Interviewer: A phenylalanine sits amid the small and greasy side chains of one helix in our target, the UPF0102 protein FRAAL5785 from Actinomycetes. The target sequence is: MAMRAKDALGRFGEEVASRHLAAGGAAILDRNWRCREGELDLVLRDGADLVFCEVKTRSGTRFGSAAEAVVGRKAARIRRLAARWLAEHPHAPSSVRFDVVLVSRPPVGPVRVEHLRGAF

The starting design, a 68-residue minibinder with two helices, is: DIMDDEFIIKTVADFAIELMEDLAEGLEDYEESEDEEEREEILEDIRDTAEVIREFLELFLEQAKEIQ

Co-folded model of the target and the binder:
């Protein structure tokens, strides 16, 4: 089983999300930042906002469903990781925001990208 | 929009290229290995990589329909 092949969809989704956000004017500050409690997918500056962005990559077509939400323990963990990231990096943002980017790979048709600002 | 379509197709192509390079490296590893169990594992990895390459080439063709 190829580890690189196994991870390819997730890596693709993260690259597409990163390029989409950068094209929209965001400055990417970190990718795949890790500590003992977990990982943050993307940390970015969007104007005056510091943004922690979770990237979700799906095969098939999905349209704005609640299944794409970051909720419960996952959301709480990401907020704790964000607090840790902030403790380790000198920052004074006007606000902190938590976003989701959905990258959909349907079996037919183009890749779709949806950016859910303030999703959690 | 047109901007998203263009960088997405480029990203699909970049990943397909990276995976093809991985496939070539796997073939070199297979040729160099003398351990039968390791050789079987390398062949399985090559097969998995080829399947993912096929998926990315299919994505490329679908994405290319959006470029006019």
């Amino acid at each position: 089983m190829a580890m690189r092949a196994k991870d390819a969809l997730g890596r693709f989704g993260e690259e597409v999300a990163s390029r989409h956000l950068a094209a929209g004017g965001a400055a990417i500050l970190d990718r795949n930042w890790r500590c003992r409690e977990g990982e943050l997918d993307l940390v970015l500056r969007d104007g005056a906002d510091l943004v922690f962005c979770e990237v979700k990559t799906r095969s098939g077509t999905r349209f704005g469903s609640a299944a794409e939400a970051v909720v419960g323990r996952k959301a709480a963990r990401i907020r704790r990781l964000a607090a840790r990231w902030l403790a380790e990096h000198p920052h004074a943002p006007s606000s902190v925001r938590f976003d989701v980017v959905l990258v959909s790979r349907p079996p037919v048709g183009p890749v779709r990208v949806e950016h859910l600002r303030g999703a959690f | 929009d047109i901007m998203d379509d263009e960088f997405i197709i480029k990203t699909v192509a970049d990943f397909a290229i990276e995976l093809m390079e991985d496939l070539a490296e796997g073939l070199e590893d297979y040729e160099e290995s003398e351990d039968e169990e390791e050789r079987e594992e390398i062949l399985e990895d090559i097969r998995d990589t080829a399947e993912v390459i096929r998926e990315f080439l299919e994505l490329f063709l679908e994405q290319a329909k959006e470029i006019q």

How do they meet?

Designer: That phenylalanine is the target's F12, and the binder's T11, V12, F15 and F56 gather around it. The binder's second helix also reaches the target loop from V108 to V111. All structures and binding effects here are computed, not measured.

Interviewer: Each variant changes the incumbent, the best binder so far. Is E55Q, in the second helix, bad news for binding?

Designer: No, predicted binding rises sharply, and this becomes the incumbent. E55 has no steady partner, while Q55 grazes the target's L9 and R105. A neutral amide may sit more comfortably beside leucine, though such light contact hardly explains the gain. Some contacts fade elsewhere, but the binder's N-terminal loop engages, with D1 hydrogen-bonding backbone to backbone with target V113.

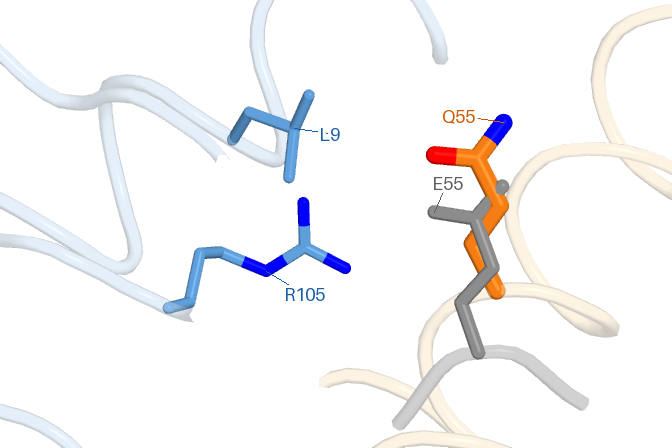
E55Q beside target L9 and R105, with the old side chain gray, the new one orange and target residues blue. Here and below, any dashes link polar atoms that lie close in one sampled model; the text goes by what most predictions agree on, which may be fewer bonds.

Interviewer: If I2L, F7Y, D22G and V52L go in, is the complex more or less stable?

Designer: Less stable, by prediction. Y7, in the first helix, gains a hydrogen bond to target H20, but the pose shifts. L2 loses isoleucine's contact with target P110 and R112, and the backbone bond to V113 disappears. Loosening that end may outweigh the new bond.

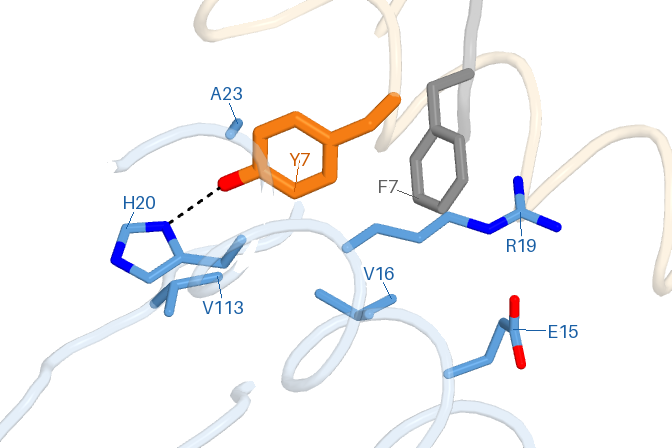
F7Y with target E15, V16, R19 and H20.

Interviewer: Estimate whether V12M, F15N, F56I and Q63H improve, impair or maintain binding.

Designer: They likely impair it severely, and no reliable arrangement is predicted. In the incumbent, the binder's V12, F15 and F56 all touch target F12, and Q63 bonds to the target's G109 backbone. Removing both aromatic rings plausibly dismantles the hydrophobic center, but no single change can be blamed.

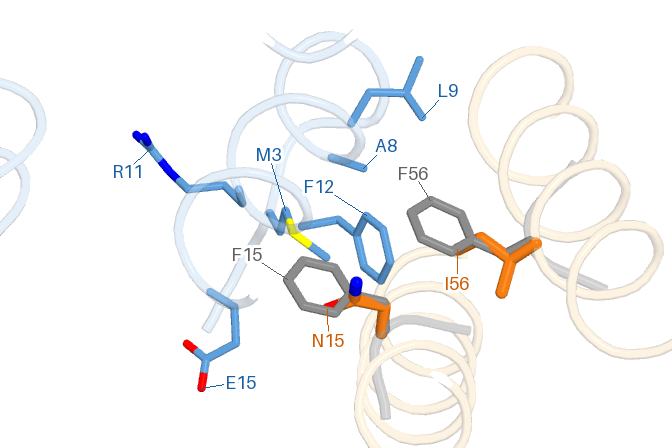
F15N and F56I, laid onto the earlier pose, near target A8, L9, R11 and F12.

Interviewer: Does the variant with D1N, I8V, D22R and E66A hold the target more tightly?

Designer: Seemingly yes, in the model, so all four carry forward. N1 keeps the backbone bond to target V113, which needs no particular side chain. V8 retains target V111 but leaves V16, and position 66 has no steady partner either way. R22 lies against target R4, where D22 only brushed the target's first residues. Its long side chain may help despite the like charge.

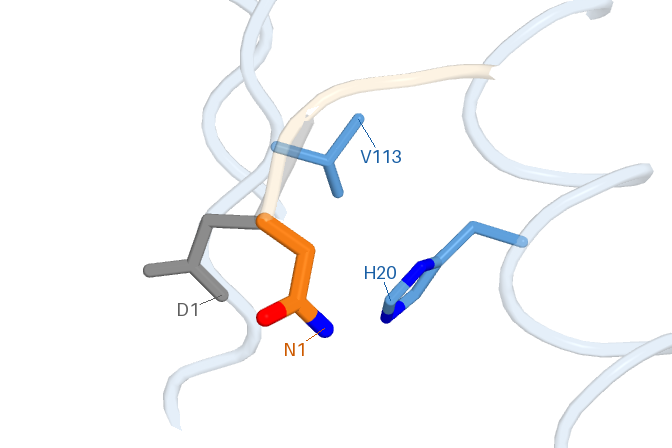
D1N near target H20 and V113.

Interviewer: Are L59V and Q63E, both in the second helix, bad news for binding?

Designer: Yes, predicted binding suffers. L59 reaches target F12 and R105, whereas the shorter valine only grazes V111. E63 stays against target P110, but its backbone partner switches from G109 to V111. Lost hydrophobic reach or the new charge could be responsible.

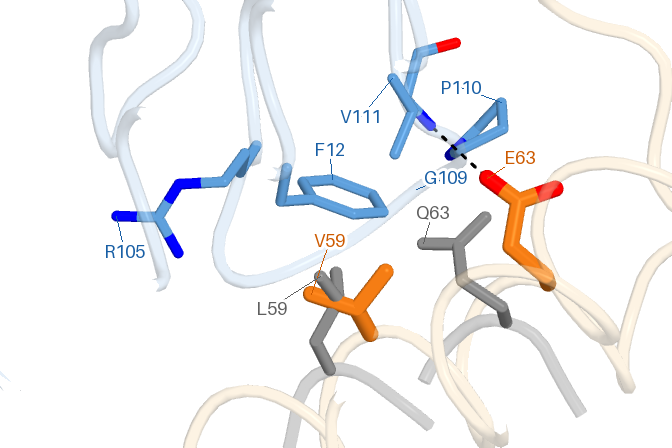
Q63E and L59V with target F12, R105 and G109 to V111.

Interviewer: With M3A, E18I and F56D, is the complex more or less stable?

Designer: Far less stable in the prediction, with no trustworthy placement. The binder's M3 spreads across target V16, R19, H20, V111 and V113, which alanine is too small to cover. E18 had touched the target's own M3. F56D puts a charge against target A8, L9 and F12, probably a costly spot to bury one.

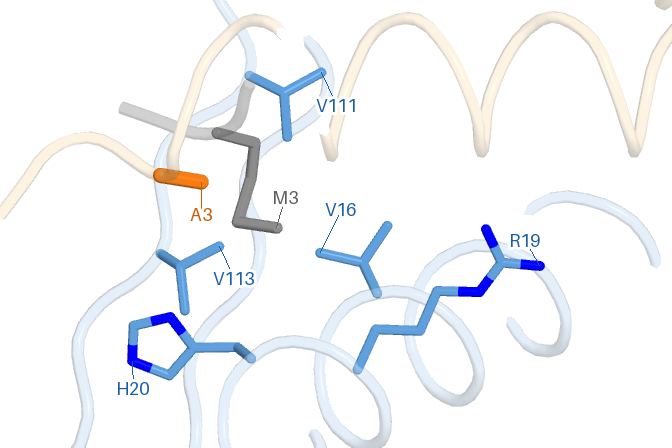
M3A with target V16, R19, H20, V111 and V113.

Interviewer: Estimate the effect of M3I alone.

Designer: It likely impairs binding. In the model, isoleucine keeps target V16, H20 and V113 but loses R19 and V111, including the backbone bond. Its neighbor I2 lets go of target P110 and R112, although D4 gains a salt bridge to R19. The swap seems to unsettle the loop as currently arranged.

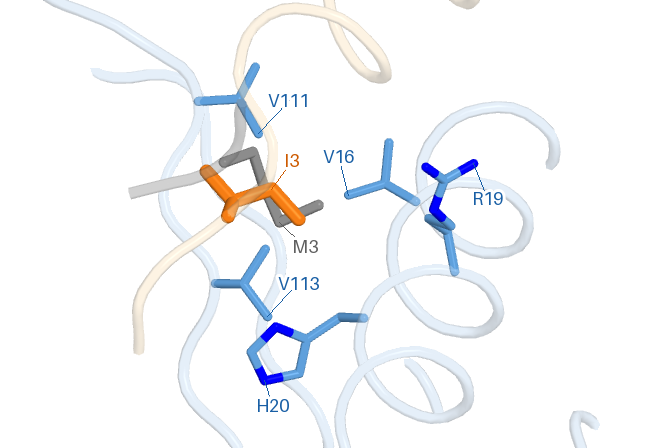
M3I with target V16, H20, V111 and V113.

Interviewer: Does the Q63E and A66E variant grip more tightly?

Designer: Seemingly not; its predicted grip loosens greatly. E66 gains contact with target P110, while E63 loses it and again trades the G109 backbone for V111. Glutamine can donate a hydrogen bond and glutamate normally cannot, which might matter beside this loop. Q63E has now appeared in two weaker variants, though never alone.

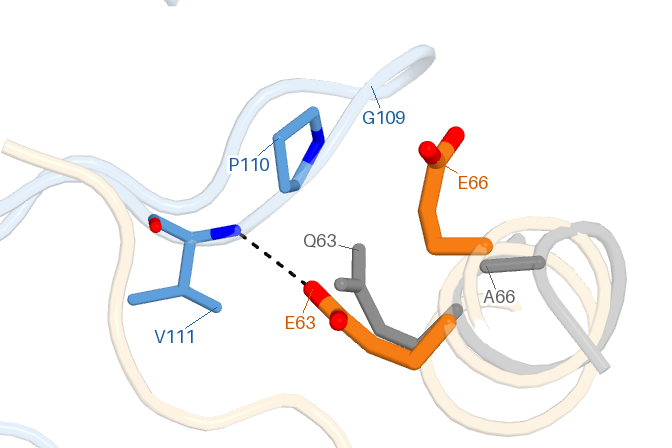
Q63E and A66E beside target G109, P110 and V111.

Interviewer: Are V8T, L19I and V52E bad news for binding?

Designer: Yes, very bad news in the prediction, which finds no dependable complex. V8 rests on target V111, L19 on target M3 and A8, and V52 on target A5. These partners are all nonpolar, so a hydroxyl at 8 and a charge at 52 are plausible liabilities.

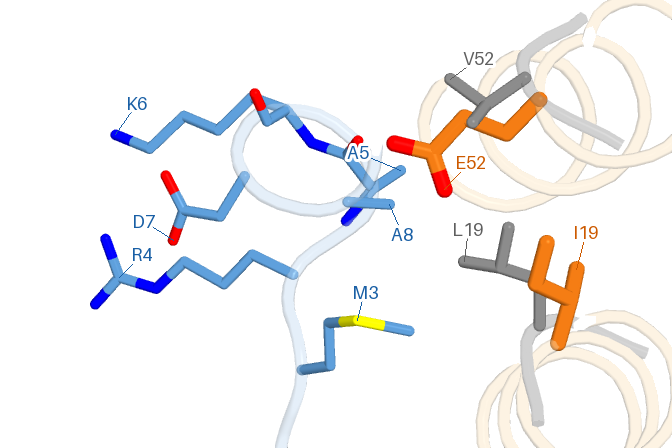
L19I and V52E, laid onto the earlier pose, near target M3, A5 and A8.

Interviewer: If E18D, L19M, R22K and F56Y go in, is the complex more or less stable?

Designer: Much less stable, as modelled, and the binder's position becomes uncertain. Each change looks mild, but together they alter contacts with the target's M3, R4, A8, L9 and F12. The tyrosine hydroxyl may fit poorly in the greasy space around binder position 56, though that is only a suspicion.

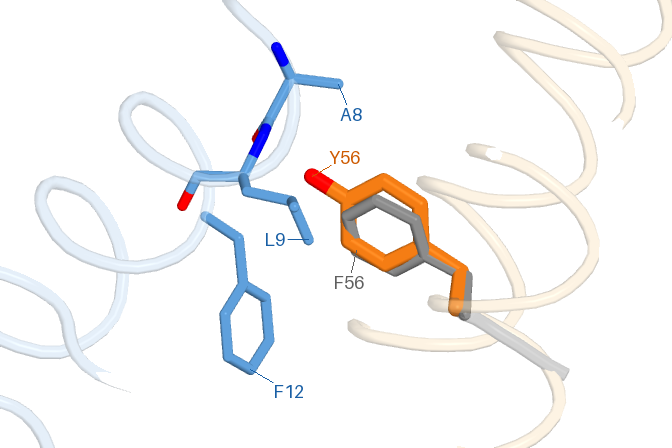
F56Y, laid onto the earlier pose, with target A8, L9 and F12.

Interviewer: Estimate whether E25Q improves, impairs or maintains binding.

Designer: It likely maintains it, and the incumbent stays. Neither side chain at this first-helix position has a steady modelled contact with the target, so removing the charge presumably matters little.

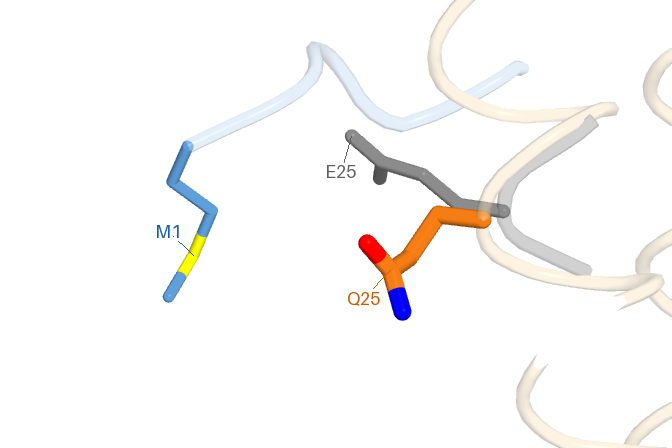
E25Q with target M1.

Interviewer: Does the E18R variant hold on more tightly?

Designer: Seemingly not; the computed grip loosens. Both side chains touch target M3, so contacts don't explain it. The target's R4 and R11 make this region positive, which may disfavor reversing this particular charge.

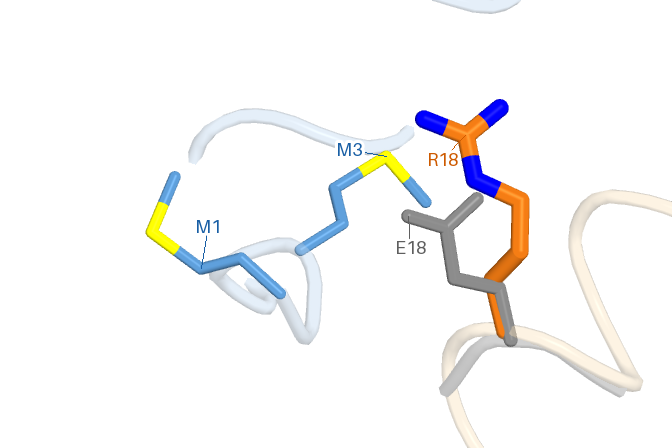
E18R near target M1 and M3.

Interviewer: Are F15Y, L19Q, M20I and R22N bad news for binding?

Designer: No, the prediction is neutral, and none is kept. Y15 preserves the ring's contacts with target M3, R11 and F12 and adds a hydrogen bond to the R11 backbone. Q19 and N22 bond to the target's M3 backbone, while position 20 stays out of contact. The new bonds may merely replace what leucine and arginine provided.

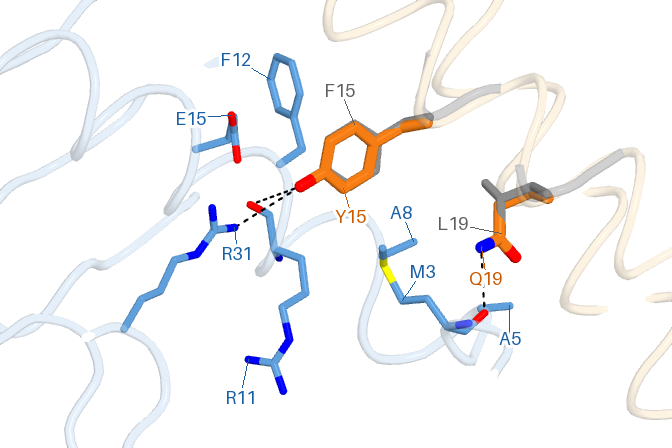
F15Y and L19Q with target M3, A8, R11 and F12.

Interviewer: With E18D, E25G and E62Y, is the complex more or less stable?

Designer: About equally stable in the model, so the incumbent stands. D18 adds a hydrogen bond to the target's M3 backbone, and G25 touches nothing steadily. Y62 lies along target V108 to P110 but gives up glutamate's bond to G109. The binder's F56 and L59 also lose target L9 and F12, respectively. Gains and losses may cancel.

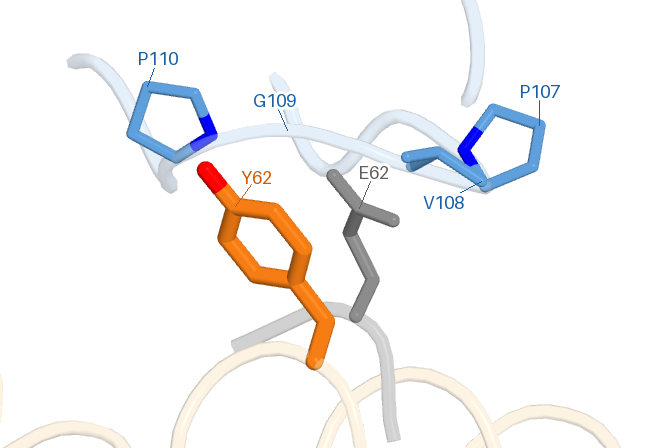
E62Y beside target P107 to P110.

Interviewer: Estimate the effect of I2N, V12A and E58R.

Designer: They likely improve binding, and this is the new incumbent. R58, unlike the glutamate, reaches the target, bonding to the backbone of P106 and P107 despite nearby R105. N2 loses target P110 and R112, and the binder's M3 leaves V16 and H20. A12 only grazes target F12, but F15 gains target A8 and E15, and V8 gains V16. The smaller residue may let the helix settle closer, though no change is isolated.

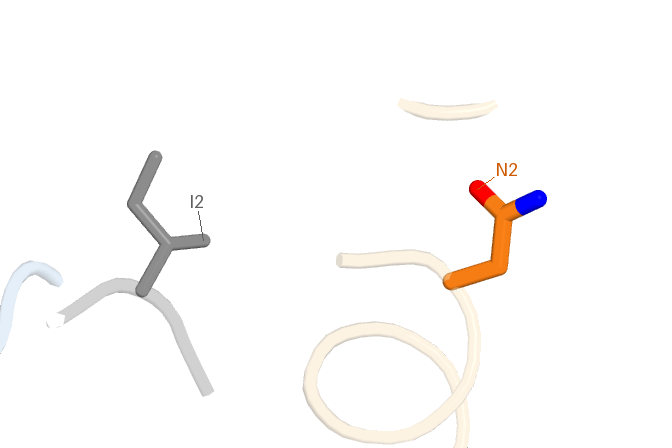
I2N, with the old binder laid onto the new pose and no target residue close enough to draw.

Interviewer: Does the M3V and A66E variant hold on more tightly?

Designer: Seemingly yes, by prediction, and both are kept. The binder's M3 now only brushes target R19, whereas V3 settles against R112 and V113. Position 66 touches target P110 either way, and V8 gains target F12. Isoleucine at 3 did worse when methionine was well engaged, so what suits this position probably depends on the loop's arrangement.

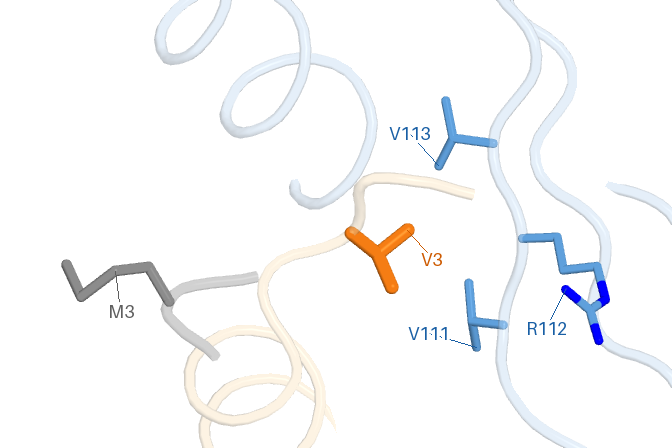
M3V near target V111 to V113, with the old binder laid onto the new pose.

Interviewer: Is L19V bad news for binding?

Designer: No, predicted binding is about the same, so leucine stays. Valine only skims target M3, A5 and A8, where leucine sits against M3 and A8. Small shifts may compensate, as the binder's T49 gains target A5 and Q55 gains L9, while V52 loses L9.

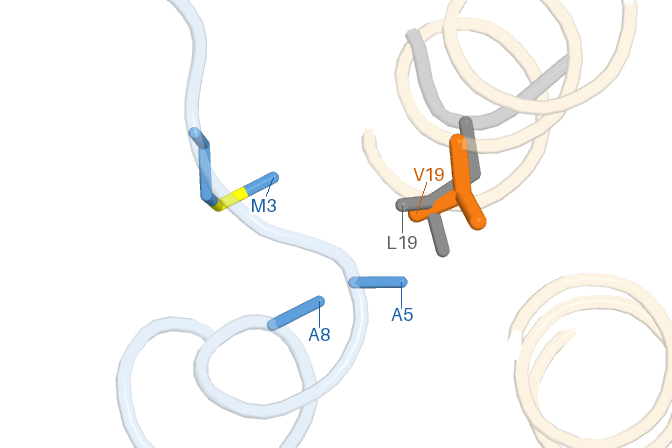
L19V with target M3, A5 and A8.

Interviewer: Which design comes out best overall?

Designer: The incumbent formed by M3V and A66E, predicted to bind far better than the start, with a confidently modelled interface. It carries D1N, I2N, M3V, I8V, V12A, D22R, E55Q and E58R, with glutamate restored at 66: NNVDDEFVIKTAADFAIELMERLAEGLEDYEESEDEEEREEILEDIRDTAEVIRQFLRLFLEQAKEIQ

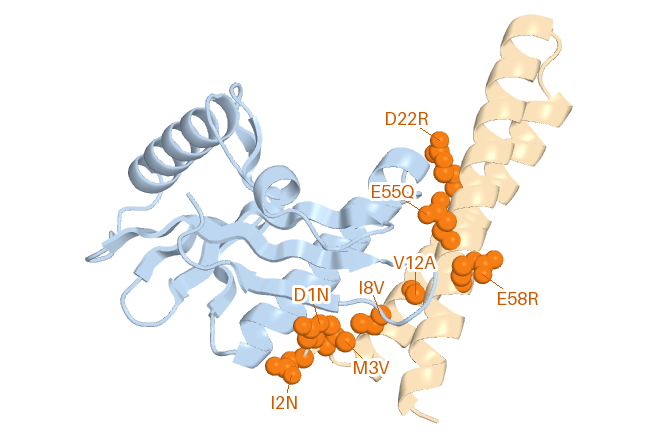
The whole final complex, with the target pale blue, the binder pale orange and side chains that differ from the start as orange spheres.

Interviewer: What does this target want from a binder?

Designer: The predictions favor a hydrophobic center over the target's A5, A8, L9 and F12. That means an aromatic ring at binder position 15, phenylalanine at 56, leucine at 59 and valines at 8 and 52, though much of this evidence comes from grouped changes.

Around that center, they favor neutral glutamine at 55, the clearest single gain, which ends up hydrogen-bonded to target R105. E62 and Q63 bond to the target's loop backbone at G109 and V111, and a nonpolar residue at 3, fitted to the binder's loop, meets target V113. Positions 19 and 25 tolerate some variation.

They disfavor arginine at 18 and, less certainly, glutamate at 63, charges at 52 or 56, and removing both central rings. Extra hydrogen bonds are no sure gain in predicted binding when they come at the cost of existing contacts.